Substitutions in a minibinder against bacterial polynucleotide kinase

Target, bacterial polynucleotide kinase: MSKQGWIGVDLDGTLASYDNWKGVGHVGAPLMPMVNRVKQWLEEGVEVRIMTARAWSDGSVGRNLEVAVNTEAIQAWCKEHIGVVLPVTCTKDYFMVELWDDRAVRVDRNTGEPCAGCKGH

Starting binder: EIYRVRATFRDNNDTETSFVVYVDDNGTVYIAPGDDDFEAPAVVFPDGSIDDDGRIEFRTNDDIFFIDPDGTLTAEPAQ

Backbone model:
Amino acid sequence: MSKQGWIGVDLDGTLASYDNWKGVGHVGAPLMPMVNRVKQWLEEGVEVRIMTARAWSDGSVGRNLEVAVNTEAIQAWCKEHIGVVLPVTCTKDYFMVELWDDRAVRVDRNTGEPCAGCKGH
Amino acid sequence: EIYRVRATFRDNNDTETSFVVYVDDNGTVYIAPGDDDFEAPAVVFPDGSIDDDGRIEFRTNDDIFFIDPDGTLTAEPAQ
Repeated sequence: MSKQGWIGVDLDGTLASYDNWKGVGHVGAPLMPMVNRVKQWLEEGVEVRIMTARAWSDGSVGRNLEVAVNTEAIQAWCKEHIGVVLPVTCTKDYFMVELWDDRAVRVDRNTGEPCAGCKGH
Repeated sequence: EIYRVRATFRDNNDTETSFVVYVDDNGTVYIAPGDDDFEAPAVVFPDGSIDDDGRIEFRTNDDIFFIDPDGTLTAEPAQ
């Protein structure tokens, strides 16, 4: 799918259960409705990337280690629960066509208005 | 035989943070998430080593990390 876009999927609270932070490298149990949706997209040839703040670094040595630990844990988790290793990123690029995220508010295009029932703060 | 060290650094919130790091005889580095010492699934970095002084070295895609016996963490860019 070199010309098709990719779908970004958030990890904590979207793909994996999350109730509180349990440390770098820890990933919660799979949320099967979302896991099954990702599997279906992959079967259809859609590119999927894990879109997570866990991959963000300020360039410090400590944060770089945290990112390395998080990335390895997430990719192992994806292999176990989805069946493949997926790219992990914190960066939206031009080719991201959708974002699935429990902390997102969908805004109706060209209106400046959130969708009905999608309220942020 | 497994060698164990606690690597310590200050995080973005100026909070002291640490990892418990294990290295086996083959140079495989294991980092247990949270407080688990070894029984929880560890994050594995297979391309590591430990020298005679107890200094651990291991490589990721972006960095080569070093952990001194006193737990001091440093890094340089991977080449």

Every structure and binding outcome here was computed from a model rather than measured.

Mutant 1 was D11E/F45N. Binder D11 had grazed target E66, while F45, on strand 4, lay against the target's helical residues A68, V69 and E72. Predicted binding deteriorated sharply, and the starting design was kept. The mutant could not be placed reliably on the target. Losing the aromatic ring was the likelier cause, though the substitutions were not separated.

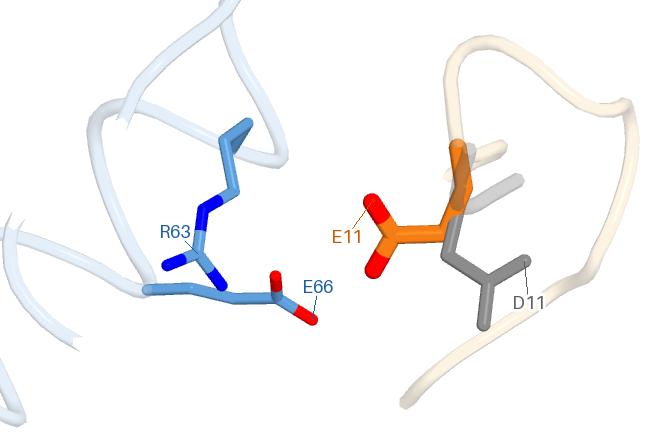
D11E laid onto the earlier design's pose, with the old side chain gray, the new one orange, and target R63 and E66 blue. These views use one predicted model apiece and draw its polar contacts as dashes; the text follows the consensus of the predictions, so the two can differ.

Mutant 2 was N12D/L73F. Binder loop residue N12 had skimmed target W56, D58 and S60, and L73, on strand 8, rested on target V61 and L65. The mutant was expected to hold the target more weakly and was dropped. D12 made no lasting contact, and F73 kept only target L65. Binder F65 traded target V61 for A68, suggesting that the bulkier ring at 73 had disturbed nearby packing.

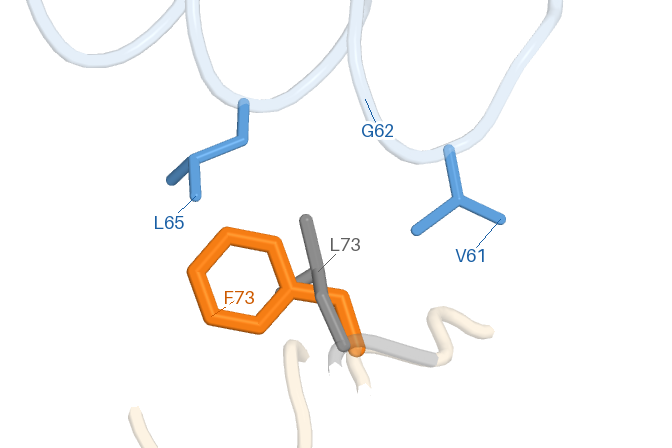
L73F with target V61, G62 and L65.

Mutant 3, F58Y/L73Q, changed two binder residues that met target L65, with L73 also covering V61. The model strongly disfavored complex formation relative to the starting design, which stayed. No dependable pose emerged. Both substitutions brought polar groups to a hydrophobic patch, where shedding their water was probably costly.

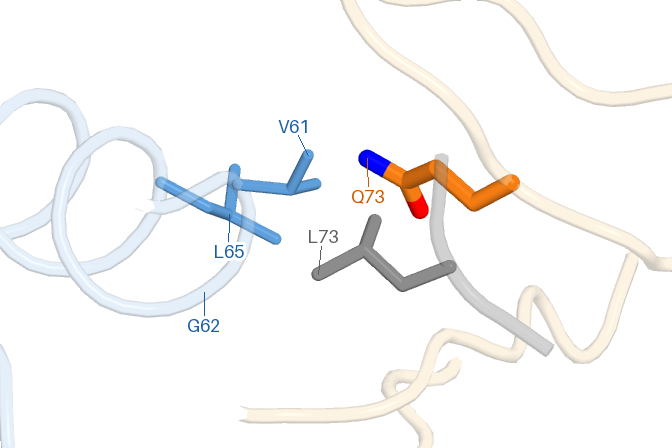
L73Q with target V61, G62 and L65.

Mutant 4 was F19R/F38P. Binder F19, on strand 2, had pressed against target V24, L65 and E66, whereas loop residue F38 had no regular partner. The prediction was an improvement, making this the best design so far. R19 hydrogen-bonded to the backbone of target V24, while P38 made no lasting contact. Binder F9 gained target L65, and binder F65 gained A68. Arginine's long reach may have suited the target loop, or proline may have stiffened the binder.

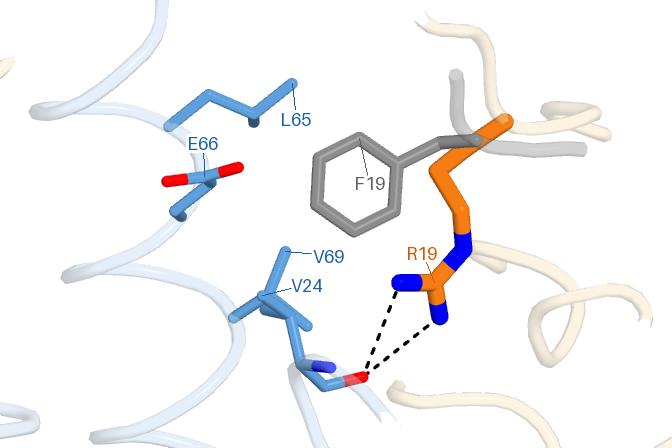
F19R with target V24, L65, E66 and V69.

Mutant 5, E16R, reversed the charge of a binder strand 2 residue that had no consistent target contact. Computed binding remained about the same, and the substitution was not kept. R16 found no partner either, which probably explained why its charge mattered little.

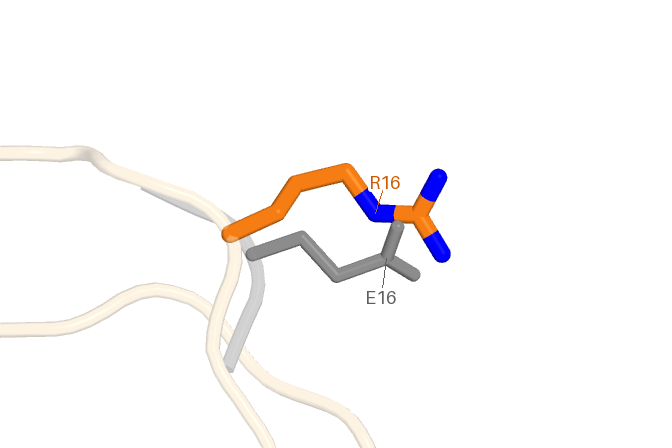
E16R, with no target residue near enough to draw.

Mutant 6 was F9Y/N12P. Binder F9, on strand 1, had covered target G62, L65 and E66, and N12 leaned on target R63. The target was predicted to be held about equally tightly, so the pair was set aside. Y9 hydrogen-bonded to target E66 but left L65, while P12 met target W56, D58 and R63. Binder R19 exchanged its hydrogen bond to target V24 for packing. Gains and losses may have cancelled.

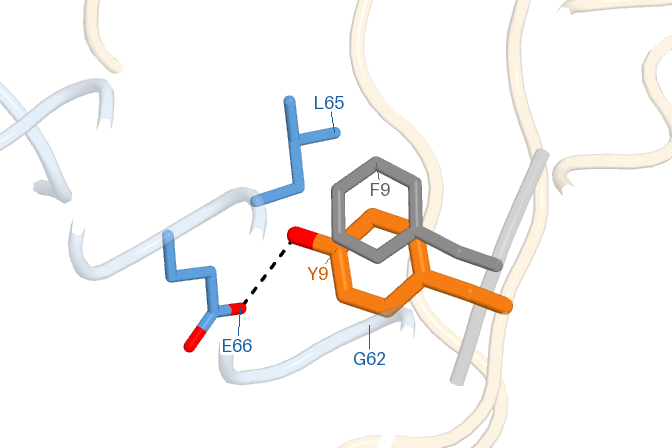
F9Y with target G62, L65 and E66.

Mutant 7, D11Q, neutralized a binder aspartate lying near the similarly charged target E66. Relative to the best design so far, it disfavored complex formation in the model and was dropped. Q11 only brushed target E66. Removing a repulsion would ordinarily help, so the contacts did not explain this result.

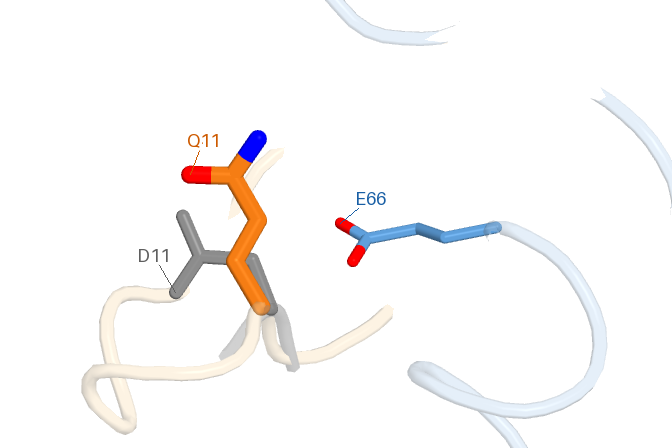
D11Q with target E66.

Mutant 8 was F9Y/T17V. Binder F9 had lain on target G62, L65 and E66, while T17, on strand 2, lacked a stable contact. The calculation indicated an improvement, and both were carried forward. Y9 kept that packing and added a hydrogen bond to target E66, which V17 touched lightly. Binder N12 gained target W56, binder D11 no longer crowded E66, and binder R19 lost its hydrogen bond. Since F9Y had brought no net gain alongside N12P, the accompanying substitution seemed to matter, perhaps by affecting whether the ring stayed on target L65.

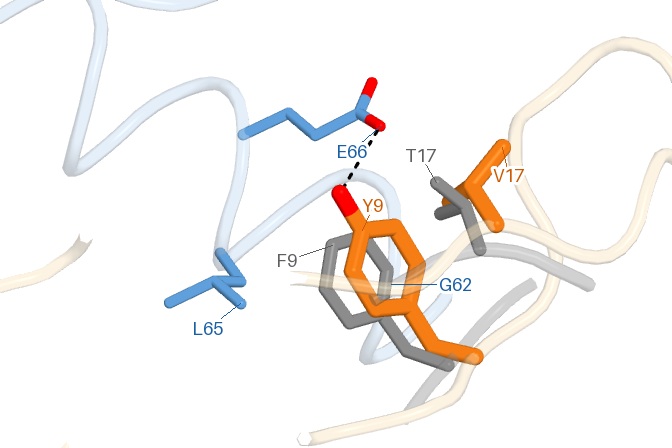
F9Y/T17V with target G62, L65 and E66.

Mutant 9 was F45I/L73A. Binder F45 had spanned target A68, V69 and E72, and L73 covered target V61 and L65. Modelled binding fell steeply, and neither was kept. No trustworthy placement was found. Both replacements were nonpolar but smaller, suggesting that hydrophobicity without enough reach was insufficient.

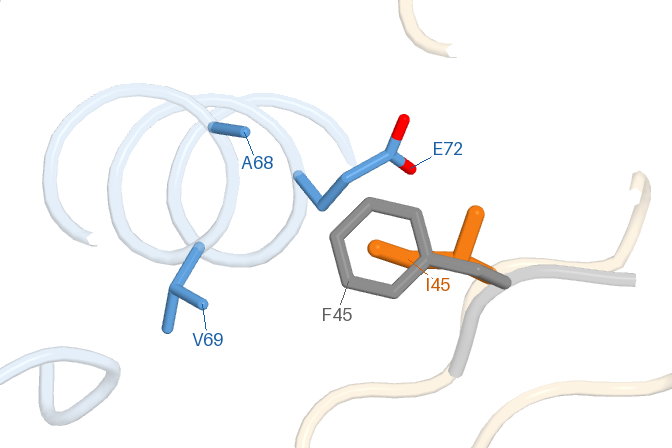
F45I with target A68, V69 and E72.

Mutant 10 was Y9D/D36W. Binder Y9 had contacted target G62, L65 and E66, hydrogen-bonding to the last, while loop residue D36 lay against target K22. A much weaker hold was predicted, and the mutant was discarded. Neither new residue kept a lasting contact. Replacing the ring with a negative charge near target E66 was plausibly costly, though losing target K22 may have contributed.

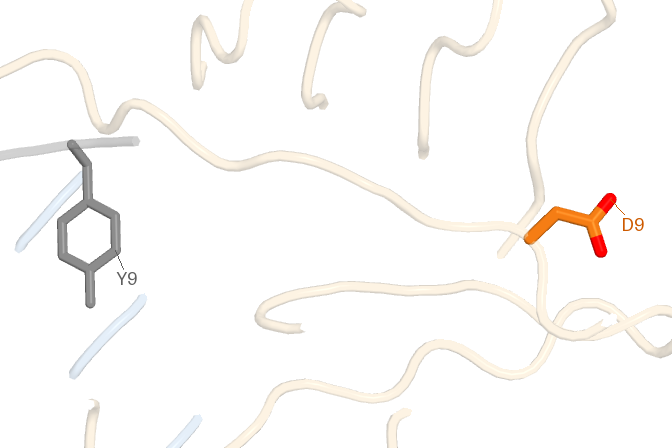
Y9D, with the old binder laid onto the new pose and no target residue near enough to draw.

Mutant 11, V43G, removed a binder strand 4 side chain that rested on target V69 and E72. Complex formation was strongly disfavored in the prediction, so valine stayed. The model settled on no reliable arrangement. Glycine probably left a gap against the target helix and may also have loosened the strand, since valine suits beta structure much better.

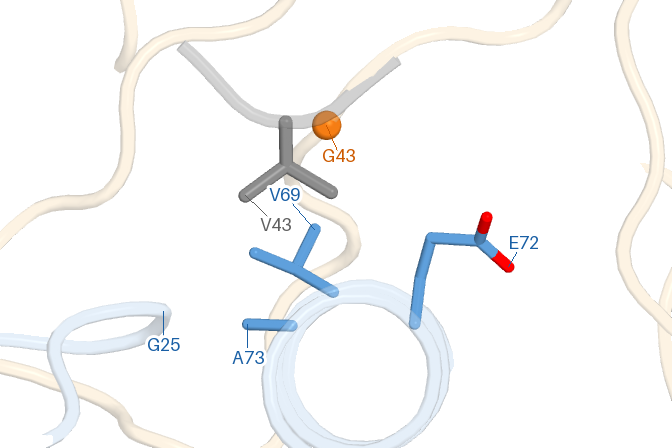
V43G laid onto the earlier design's pose, with target G25, V69, E72 and A73.

Mutant 12 was R10P/F65W. Binder R10 had grazed target G62 and R63, and F65, on strand 7, nestled among target V61, N64, L65 and A68. The forecast was a large impairment, and the pair was rejected. P10 only brushed target G62. W65 missed target A68, as did binder F45, although binder loops gained target G23 and H26. Proline, lacking a backbone NH, may have disrupted strand 1, or the larger ring may have shifted the fit.

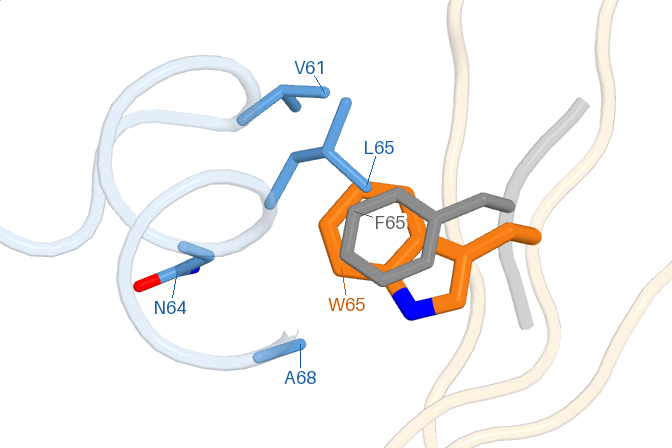
F65W with target V61, N64, L65 and A68.

Mutant 13 was D36N/A75L. Binder D36 had rested on target K22, and A75, on strand 8, just reached target V61. Predicted binding was essentially unchanged, and the best design so far stood. L75 packed against target V61 and N64, and binder R19 and D63 hydrogen-bonded to target V24 and N64, respectively. However, N36 only skimmed target K22, binder F65 lost V61, and binder N12 lost W56, apparently offsetting the gains.

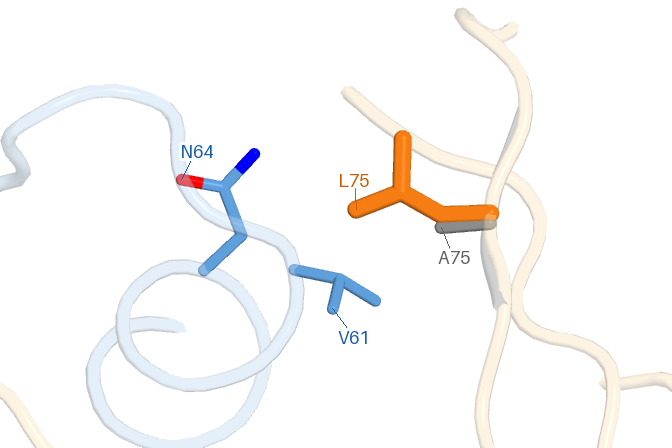
A75L with target V61 and N64.

Mutant 14 was D11K/L73I. Binder D11 had lightly touched target E66, while L73 sat on target V61 and L65. The target was expected to be held more weakly, so neither was adopted. K11 formed a salt bridge with target E66, but I73 scarcely reached V61 and L65. Isoleucine branches closer to the backbone than leucine, and the lost packing may have outweighed any benefit from the charge pair.

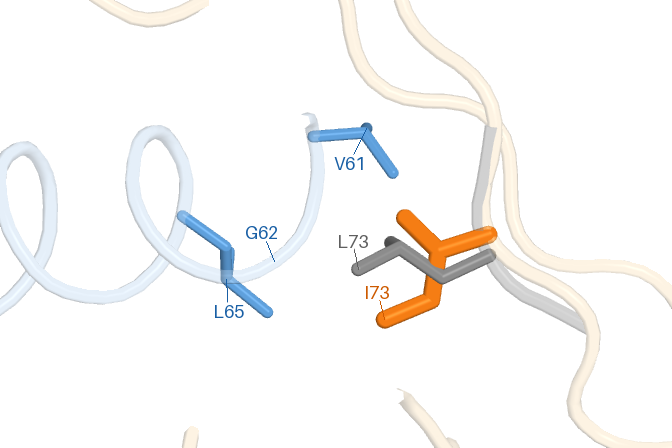
L73I with target V61, G62 and L65.

Mutant 15, F45V, changed only the binder ring lying across target A68, V69 and E72. It strongly disfavored the modelled complex and was dropped. V45 made no persistent contact, and binder T60 lost target A68, although binder P46 picked up E72. Valine was probably too short to replace the ring, consistent with the earlier mutants carrying asparagine or isoleucine here.

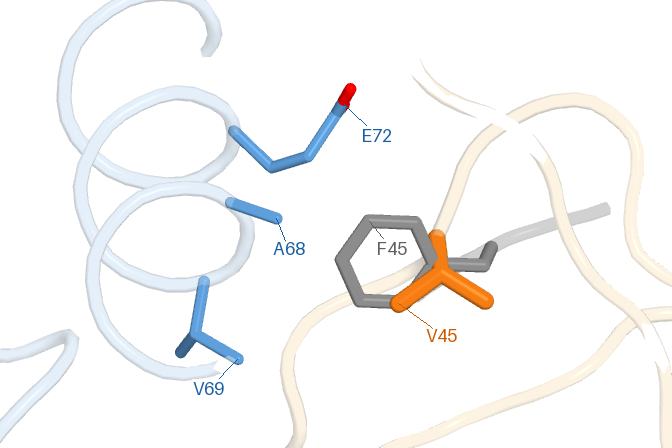
F45V with target A68, V69 and E72.

Mutant 16 was I31F/V44A. Binder I31, on strand 3, had packed against target V69, while V44, on strand 4, grazed target E72. An impairment was predicted, and the pair was left behind. F31 reached target L65 as well as V69, and A44 still grazed E72. These contacts did not explain the decline, though crowding by the ring or a less stable strand 4 was possible.

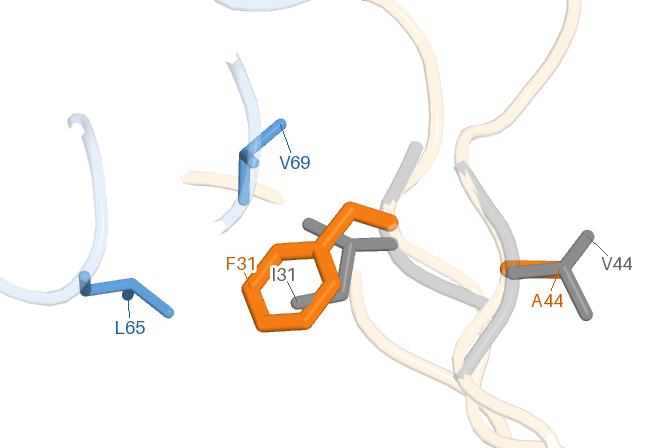
I31F/V44A with target L65 and V69.

Mutant 17, A42I, enlarged a binder loop residue with no regular target contact. Predicted binding improved, and the substitution was kept. I42 had no lasting partner either, but binder D37 gained target G23 and binder P41 gained G25. The effect was probably indirect, with the branched side chain steering the binder loop toward the target.

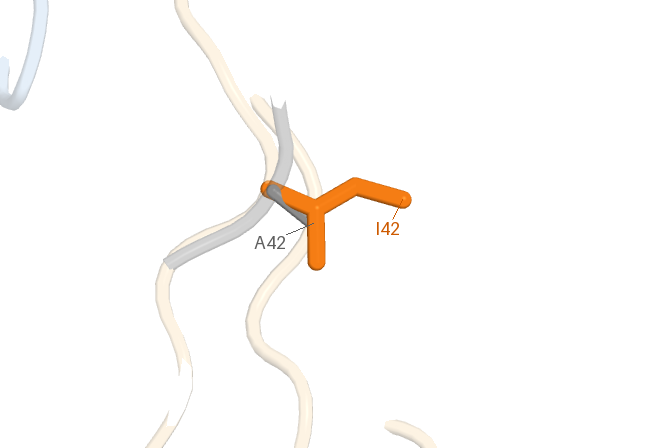
A42I, with no target residue near enough to draw.

The best design overall carried F9Y/T17V/F19R/F38P/A42I. It had a confidently modelled interface and was predicted to bind far better than the start.

Final binder: EIYRVRATYRDNNDTEVSRVVYVDDNGTVYIAPGDDDPEAPIVVFPDGSIDDDGRIEFRTNDDIFFIDPDGTLTAEPAQ

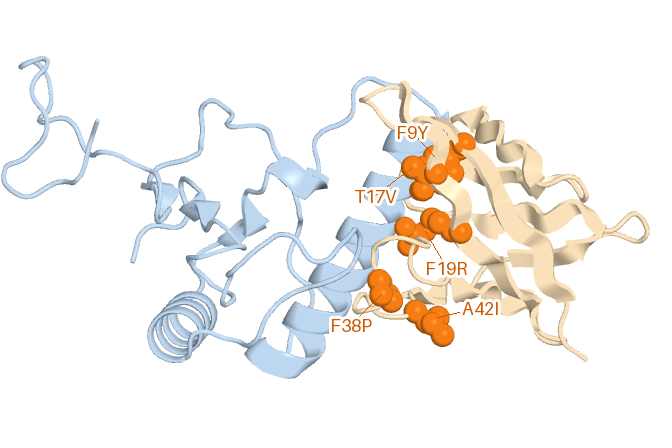
The final complex, with the target pale blue, the binder pale orange, and side chains that differ from the start as orange spheres.

Against this target, the predictions favored hydrophobic strands fitted to the helical surface around target V61, L65, A68 and V69. Single substitutions gave the clearest support to binder F45, a large ring across target A68, V69 and E72, and to the branched V43 beside it. Paired substitutions suggested keeping binder I31 on target V69, and binder F58, F65 and L73 around target L65. At binder position 9 they favored an aromatic ring, with tyrosine able to hydrogen-bond to target E66.

At the edges, the favored design placed binder N12 against target W56 and R63, and binder D37 and P41 against the target loop from K22 to G25, apparently helped by isoleucine at binder position 42. Aspartate was preferred to glutamine at binder position 11, despite the nearby target E66. The predictions argued against shrinking the central hydrophobic side chains or replacing them with small polar ones. Mutants with larger rings at binder positions 31, 65 or 73 also fared worse, as did one that gained a salt bridge while giving up packing.